The target is a bacterial DUF3791 domain-containing protein, or possibly one domain of it: MVQESFEFVVYMIHACANKWNRLPSFVYRKLAESGCIQKFLVPNYEILHTQSTDFVVSDIEEYLNVRKVAI

The starting binder is a nanobody of 116 residues: QLQLVESGGGLVQAGGSMRLSCAASGSFSFSVMGWHRQAPGKQRELVAAIVRRSTKYDDSVKGRFTISRDNTKNTVYLQMNSLKVEDTAVYYCARQENYGSPYDYWGQGTQVTVSS

Here is the predicted structure of the unmutated complex.
């Protein structure tokens, strides 16, 4: 994982944690187990990091929703 | 096997507008869709890309071109405004699993010609 993409993932974990009122460790587990980190966030860093935080949080929520992952 | 079919190209005067469509035979899911163009004697270049609602544009088209998608129709669009003669090219729709991955599907291309 390129350093910038790692920092982006950490940033988005905390953004989701703040919005969902959950611990960052809870968010990490949900994103890792669903494949969101490895299959969506990391590989698409170049396009996603230029978007607003709210846009990317919303895309993460939809990623989890179609996979029936409870937040 | 995914098939991509472009349409909407043609002849347009400089300053005009045109909308390209790329119909896919299957769902995009979370893959990256993009528009590329190749002018005579030049290498094919990325024009715009979209994954979900996230977009990226080449600097030469920012503010003039808009990529969008309609998941219910499995179609990606390129709205081109304020067209310039230098926008003349064959435009290709393409799919890649992730941004920056090898492209695994290409359309046949549609010609856009901008006359002065």
């Amino acid at each position: 994982m390129v350093q910038e993409s790692f920092e982006f993932v950490v940033y988005m974990i905390h953004a989701c944690a703040n919005k969902w009122n959950r611990l960052p460790s809870f968010v990490y587990r949900k994103l890792a187990e669903s494949g969101c980190i490895q299959k969506f966030l990391v590989p698409n860093y170049e396009i996603l990091h230029t978007q607003s935080t709210d846009f990317v949080v919303s895309d993460i929520e939809e990623y989890l929703n179609v996979r029936k992952v409870a937040i | 096997q995914l098939q991509l079919v472009e349409s909407g190209g043609g002849l347009v005067q400089a300053g005009g507008s045109m909308r390209l469509s790329c119909a896919a035979s299957g769902s995009f899911s979370f893959s990256v869709m993009g528009w590329h163009r190749q002018a005579p004697g030049k290498q094919r270049e990325l024009v715009a890309a979209i994954v979900r609602r996230s977009t990226k544009y080449d600097d030469s088209v920012k503010g003039r071109f808009t990529i969008s998608r309609d998941n219910t129709k499995n179609t990606v669009y390129l709205q081109m405004n304020s067209l310039k003669v230098e926008d003349t090219a064959v435009y290709y729709c393409a799919r890649q699993e992730n941004y920056g991955s090898p492209y695994d599907y290409w359309g046949q291309g549609t010609q856009v010609t901008v006359s002065s």

The site is mostly helical, with target Phe40, Ile47 and Tyr63 offering hydrophobic surface, Glu46, Asp59 and Glu62 supplying negative charge, and Pro43 and Asn44 lying in a loop. At the start, the nanobody's CDR1 reaches target Tyr63, CDR2 spans Ile47 and Asp59, and CDR3 meets the loop. Numbering runs sequentially along each chain and follows no antibody scheme.

All structures here are computed, and every verdict on binding is a prediction from a modeled interface, with nothing measured. Each mutant is compared with the parent sequence, the best nanobody so far, and a mutation is carried forward only if it improves the prediction.

## Mutant 1: F30I

In CDR1, Phe30 rests against target Phe40, Glu62 and Tyr63. What happens when F30I trades its ring for a branched chain?

Prediction: Binding is expected to weaken. The model cannot place this mutant reliably, but isoleucine may lack the broad face that suits these aromatic neighbors.

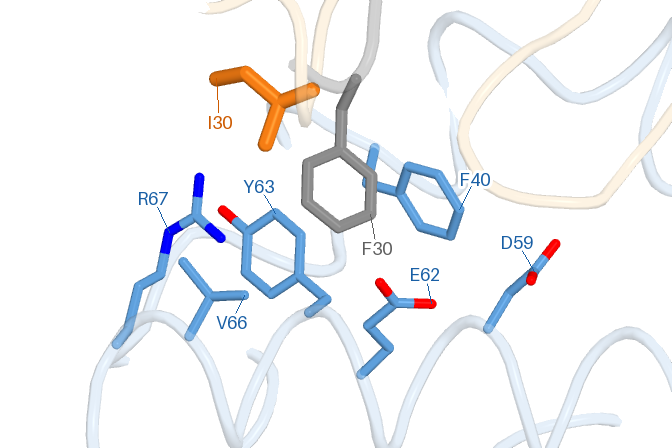
F30I is shown with the old side chain in gray, the new one in orange, and target residues including Phe40, Glu62 and Tyr63 in blue. Only one of the repeated predictions is pictured each time, with dashes for its possible hydrogen bonds; the description keeps to bonds found in a majority of the models.

## Mutant 2: S54D

Ser54 of CDR2 touches target Ile47, Leu48 and Gln51. How does S54D, which adds a negative charge, fare here?

Prediction: The calculation disfavors it. No dependable arrangement emerges, though aspartate plausibly brings too much charge or bulk to a partly hydrophobic spot.

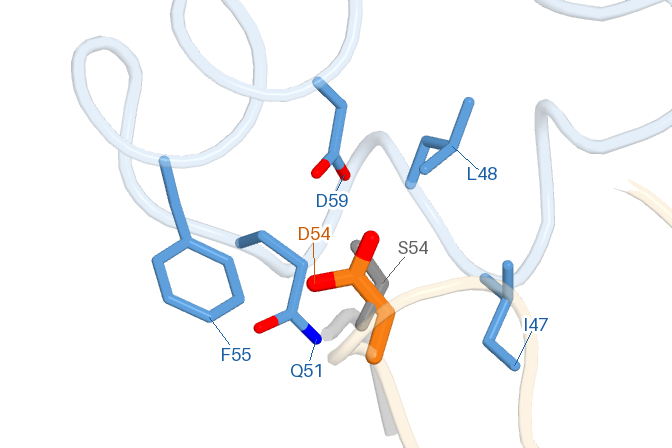
S54D appears with target Ile47, Leu48, Gln51 and Asp59.

## Mutant 3: R52K

Arg52, also in CDR2, lies against target Phe40 and Asp59. What does R52K do by keeping the charge and changing the shape?

Prediction: Predicted binding is reduced. Lysine's contacts are uncertain, but the result suggests that positive charge alone does not satisfy this position.

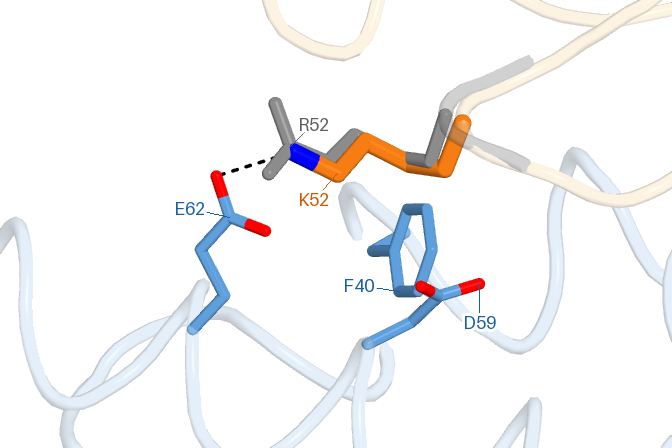
R52K is drawn beside target Phe40, Asp59 and Glu62.

## Mutant 4: A49Y

Ala49 of CDR2 only grazes target Ile47. What if A49Y puts a large ring there?

Prediction: The mutation is expected to hurt. The complex is too uncertain to interpret, although tyrosine could crowd either the target or the nanobody's own loop.

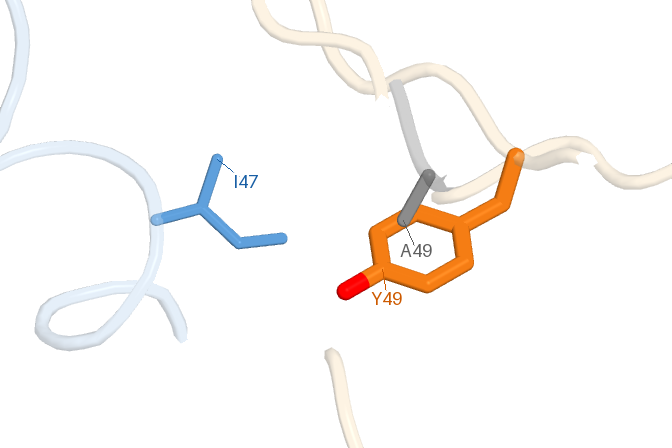
A49Y is shown near target Ile47.

## Mutant 5: N98V

In CDR3, Asn98 leans on target Pro43. Does it matter if N98V makes this side chain nonpolar?

Prediction: Predicted binding is essentially unchanged, and the parent sequence keeps asparagine. Valine meets the same proline, so the contact probably does not depend on the amide.

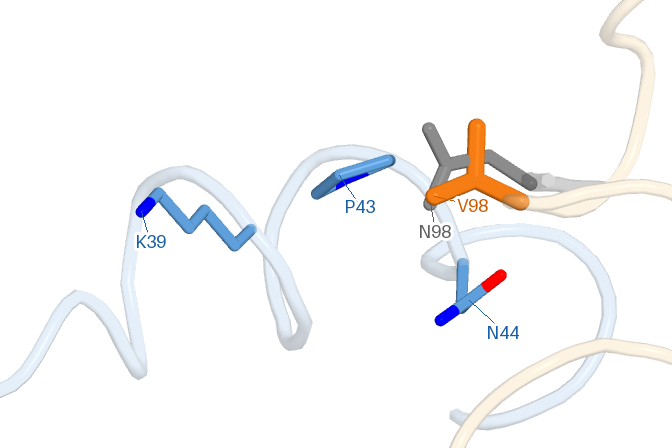
N98V appears alongside target Lys39, Pro43 and Asn44.

## Mutant 6: V51G

Val51 of CDR2 contacts target Ile47. What follows when V51G removes the side chain?

Prediction: Predicted binding is weaker, with no trustworthy placement of the nanobody. Glycine gives up hydrophobic surface and loosens the backbone, and either could be responsible.

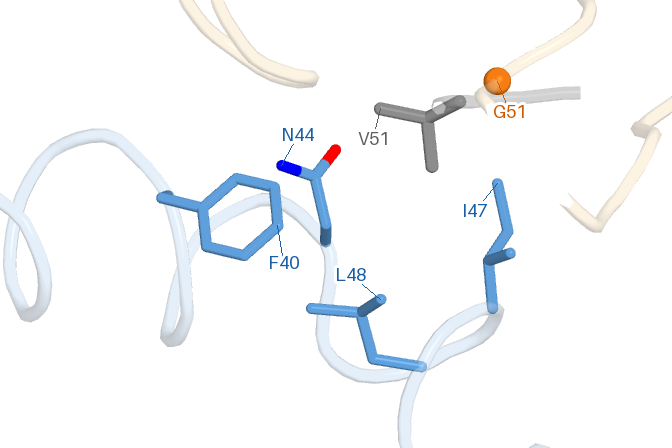
V51G is shown with target Phe40, Asn44, Ile47 and Leu48.

## Mutant 7: S54L

Ser54 of CDR2 sits against target Ile47, Leu48 and Gln51. How does a hydrophobic replacement, S54L, compare?

Prediction: This mutant is disfavored by the calculation, and its contacts cannot be assigned. Since aspartate and leucine both lose to serine, limited room is a reasonable guess.

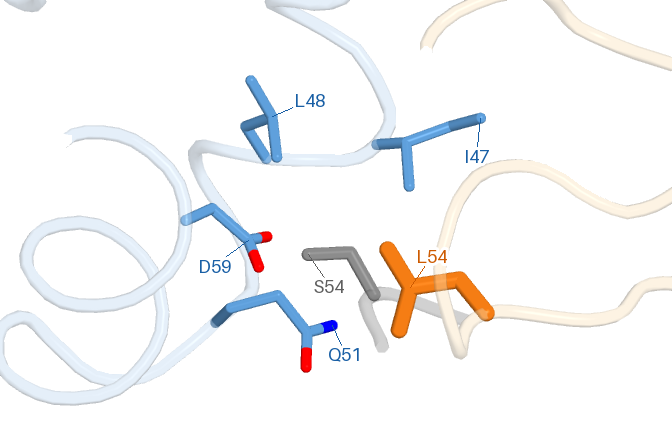
S54L is drawn among target Ile47, Leu48, Gln51 and Asp59.

## Mutant 8: G100R

Gly100 in CDR3 has no consistent contact with the target. What comes of giving it a long, positive side chain with G100R?

Prediction: Predicted binding is much stronger, and this mutant becomes the parent sequence. Arg100 forms a salt bridge with target Glu46, hydrogen bonds to Ser5 and the backbone of Val42, and lies against Pro43. Elsewhere, nanobody Val32 gains contact with target Ile47. Arginine's reach and hydrogen bond donors likely let it engage polar groups that glycine leaves unused.

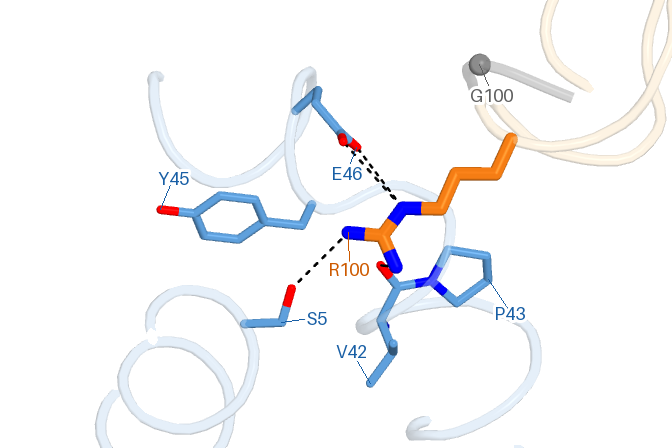
G100R is shown with target Ser5, Val42, Pro43 and Glu46.

## Mutant 9: V32I

Val32 of CDR1 now touches target Ile47. What is the effect of one extra carbon, in V32I?

Prediction: It is expected to hurt badly. The model settles on no reliable complex, but so large a penalty for so small an addition suggests a tight fit.

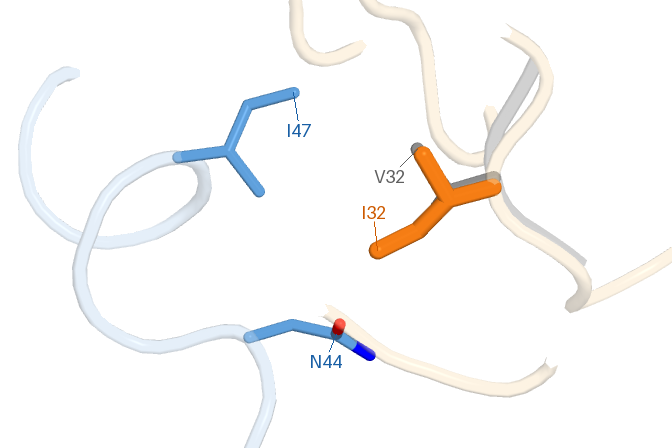
V32I appears beside target Asn44 and Ile47.

## Mutant 10: F30Y

Phe30 of CDR1 meets target Phe40, Glu62 and Tyr63. What if F30Y keeps the ring and adds a hydroxyl?

Prediction: Predicted binding is reduced. Tyr30 still touches target Phe40 and Tyr63 and hydrogen bonds to the latter's backbone, but loses Glu62. Nanobody Val51 also picks up target Asn44. Perhaps the new bond does not repay the cost of stripping water from the hydroxyl.

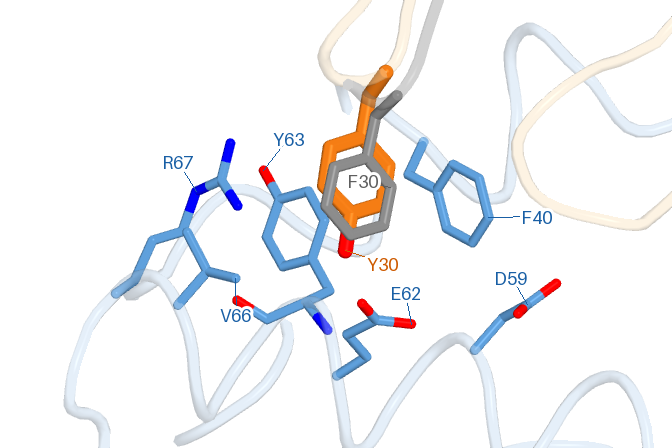
F30Y is drawn with target residues including Phe40, Glu62 and Tyr63.

## Mutant 11: R52L

Arg52 of CDR2 contacts target Phe40 and Asp59. How does the shorter, uncharged side chain of R52L fare?

Prediction: The calculation favors it, and R52L joins G100R in the parent sequence. Leu52 keeps those contacts and adds target Glu62, while the backbones of nanobody Arg53 and Ser54 gain hydrogen bonds to target Asp59. Nanobody Phe30 trades target Phe40 and Glu62 for Val66. A compact hydrophobic residue may let CDR2 settle more closely against the helix.

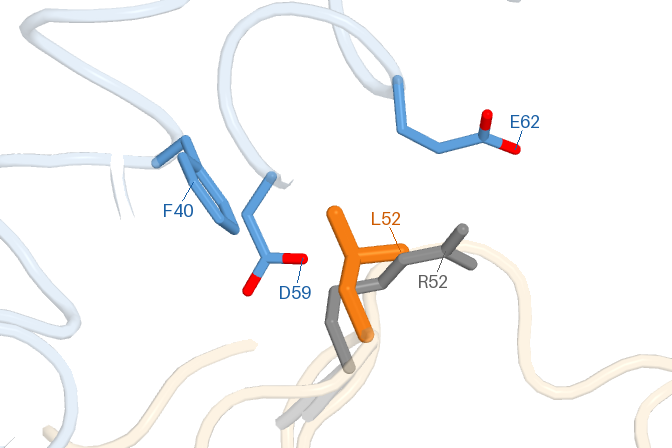
R52L is shown next to target Phe40, Asp59 and Glu62.

## Mutant 12: L52F

Leu52 of CDR2 sits against target Phe40, Asp59 and Glu62. What happens when L52F makes it aromatic?

Prediction: Predicted binding is far weaker. Phe52 retains target Asp59 and Glu62 but loses Phe40, and the backbone bond from nanobody Ser54 to target Asp59 disappears. The rigid ring probably disturbs the seating that leucine allows.

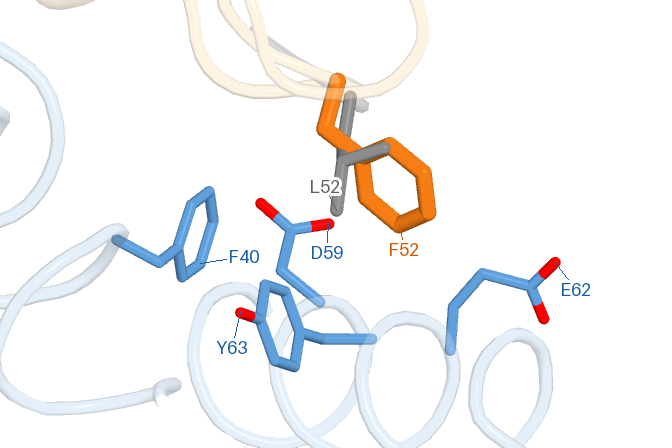
L52F appears with target Phe40, Asp59, Glu62 and Tyr63.

## Mutant 13: Y103I

Tyr103 of CDR3 makes no lasting contact with the target. Does replacing its ring through Y103I make a difference?

Prediction: The mutation is expected to help, and it enters the parent sequence. Ile103 has no stable target contact either, so the contacts do not explain the gain. An effect on loop shape is one possibility.

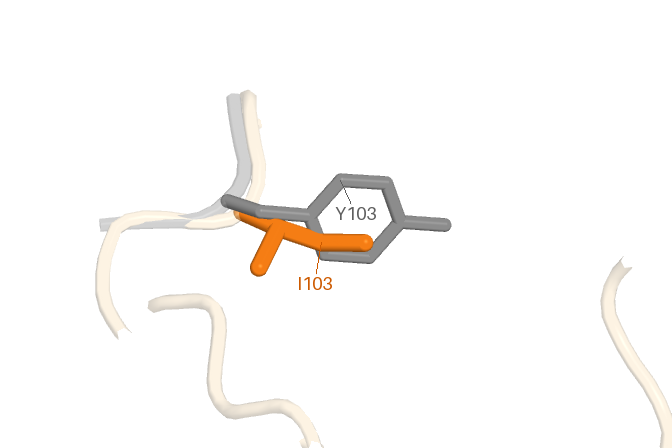
Y103I is shown with no target residue close enough to draw.

## Mutant 14: V51W

In the current parent sequence, Val51 of CDR2 touches target Phe40, Asn44 and Ile47. What does the much larger side chain of V51W do?

Prediction: It is strongly disfavored by the calculation. No credible binding geometry results, and tryptophan may simply be too big for the space.

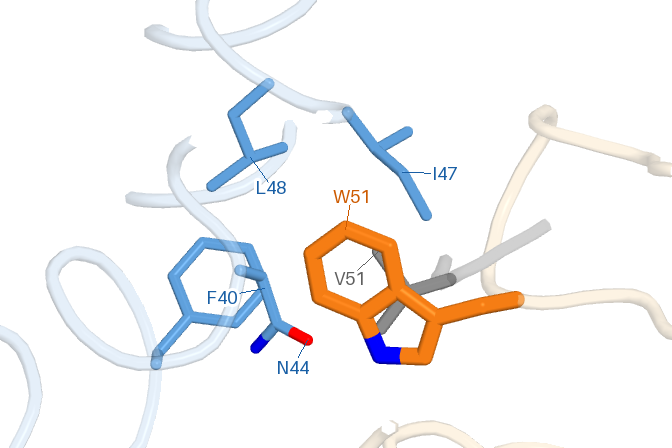
V51W is drawn among target Phe40, Asn44, Ile47 and Leu48.

## Mutant 15: V51Y

How does V51Y fare, placing a single ring and a hydroxyl where nanobody Val51 meets target Phe40, Asn44 and Ile47?

Prediction: Predicted binding is sharply reduced. Tyr51 keeps target Phe40 and Asn44 but loses Ile47. Nanobody Leu52 parts from target Glu62, and nanobody Arg53 loses its hydrogen bonds to target Ser58 and Asp59. The ring seems to push CDR2 out of position.

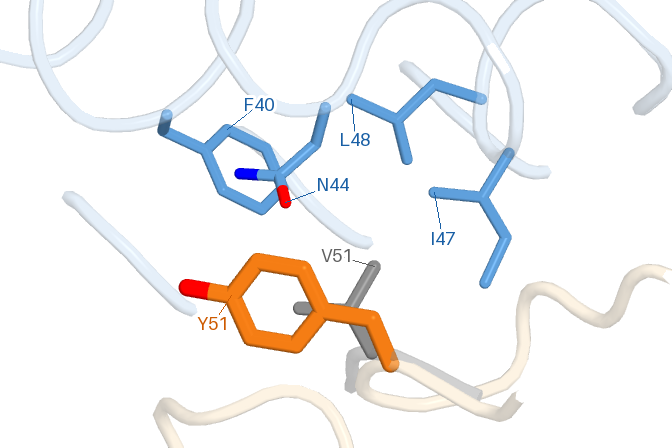
V51Y is shown with target Phe40, Asn44, Ile47 and Leu48.

## Mutant 16: V32L

Val32 of CDR1 rests on target Ile47. What if V32L moves the branch point outward?

Prediction: The change is expected to hurt. Leu32 only brushes target Asn44 and Ile47, and the backbone of nanobody Thr55 loses its hydrogen bond to target Thr50. Together with V32I, this suggests that valine already fills the available room.

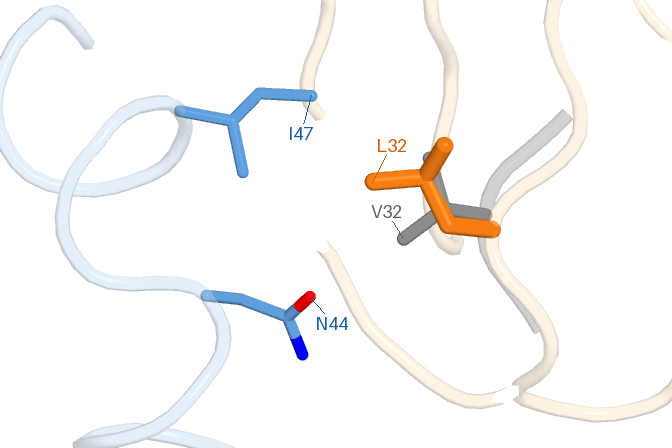
V32L appears next to target Asn44 and Ile47.

## Mutant 17: E97R

Glu97 in CDR3 has no regular partner on the target. What does reversing its charge with E97R do?

Prediction: Predicted binding stays about the same, so glutamate remains. Arg97 finds no steady partner either, which may explain the indifference. Nanobody Arg53 loses its hydrogen bond to target Ser58 without evident cost.

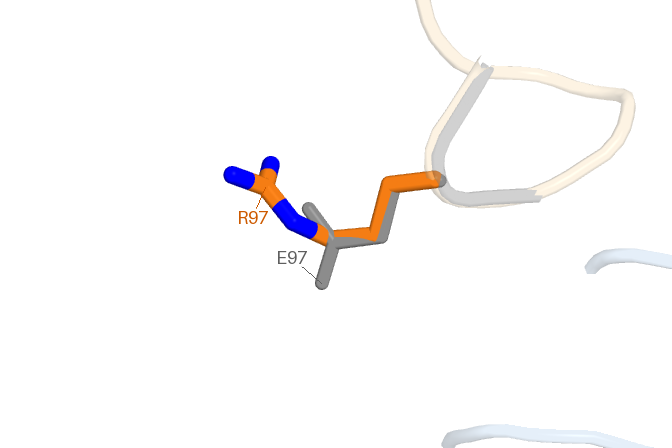
E97R is shown without target residues, as none lies near enough.

## Mutant 18: N98R

Asn98 of CDR3 lies against target Pro43. How does a long, positive side chain, N98R, behave here?

Prediction: The calculation heavily disfavors it. Arg98 keeps target Pro43, touches Lys39 and hydrogen bonds to that lysine's backbone, so the contacts alone do not account for the drop. Because valine is tolerated, arginine's bulk or its charge beside the lysine is a likelier cause than loss of the amide.

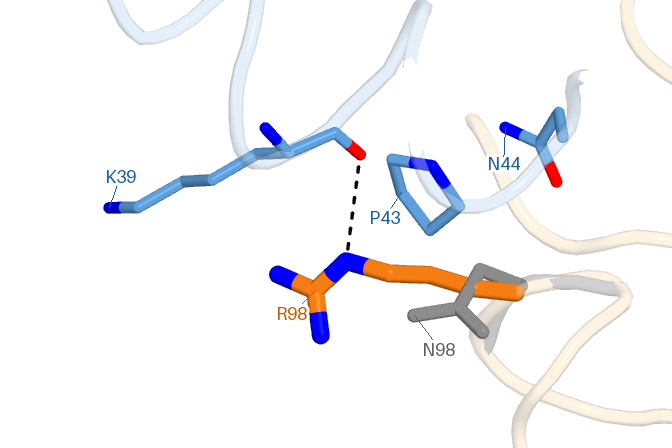
N98R is drawn with target Lys39, Pro43 and Asn44.

## What this target wants

The best design in the series is R52L/G100R/Y103I, with a confidently modeled interface and far stronger predicted binding than the start: QLQLVESGGGLVQAGGSMRLSCAASGSFSFSVMGWHRQAPGKQRELVAAIVLRSTKYDDSVKGRFTISRDNTKNTVYLQMNSLKVEDTAVYYCARQENYRSPIDYWGQGTQVTVSS

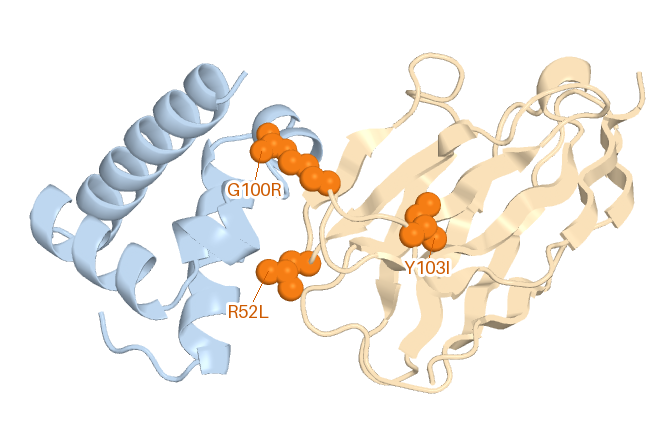
The whole complex shows the target in pale blue and the nanobody in pale orange, with the side chains of R52L/G100R/Y103I as orange spheres.

In CDR3, the predictions favor arginine at position 100, where it reaches target Glu46, Ser5 and the backbone around Val42 and Pro43. Nanobody Tyr99 adds backbone hydrogen bonds to the same loop. Position 98 accepts asparagine or valine, and isoleucine is preferred to tyrosine at 103 for unclear reasons.

In CDR1 and CDR2, they favor closely sized hydrophobic residues: valines at 32 and 51 against target Ile47, leucine at 52 against target Phe40, and phenylalanine at 30 against target Tyr63, Val66 and Arg67. Serine is preferred at 54, within a nanobody stretch from Arg53 to Thr55 that hydrogen bonds to target Thr50, Gln51, Ser58 and Asp59.

The predictions argue against enlarging nanobody positions 32, 49, 51 or 54, stripping position 51 to glycine, or putting phenylalanine at 52. They also favor added positive charge only in the right place: arginine is expected to help greatly at 100, do little at 97 and hurt badly at 98.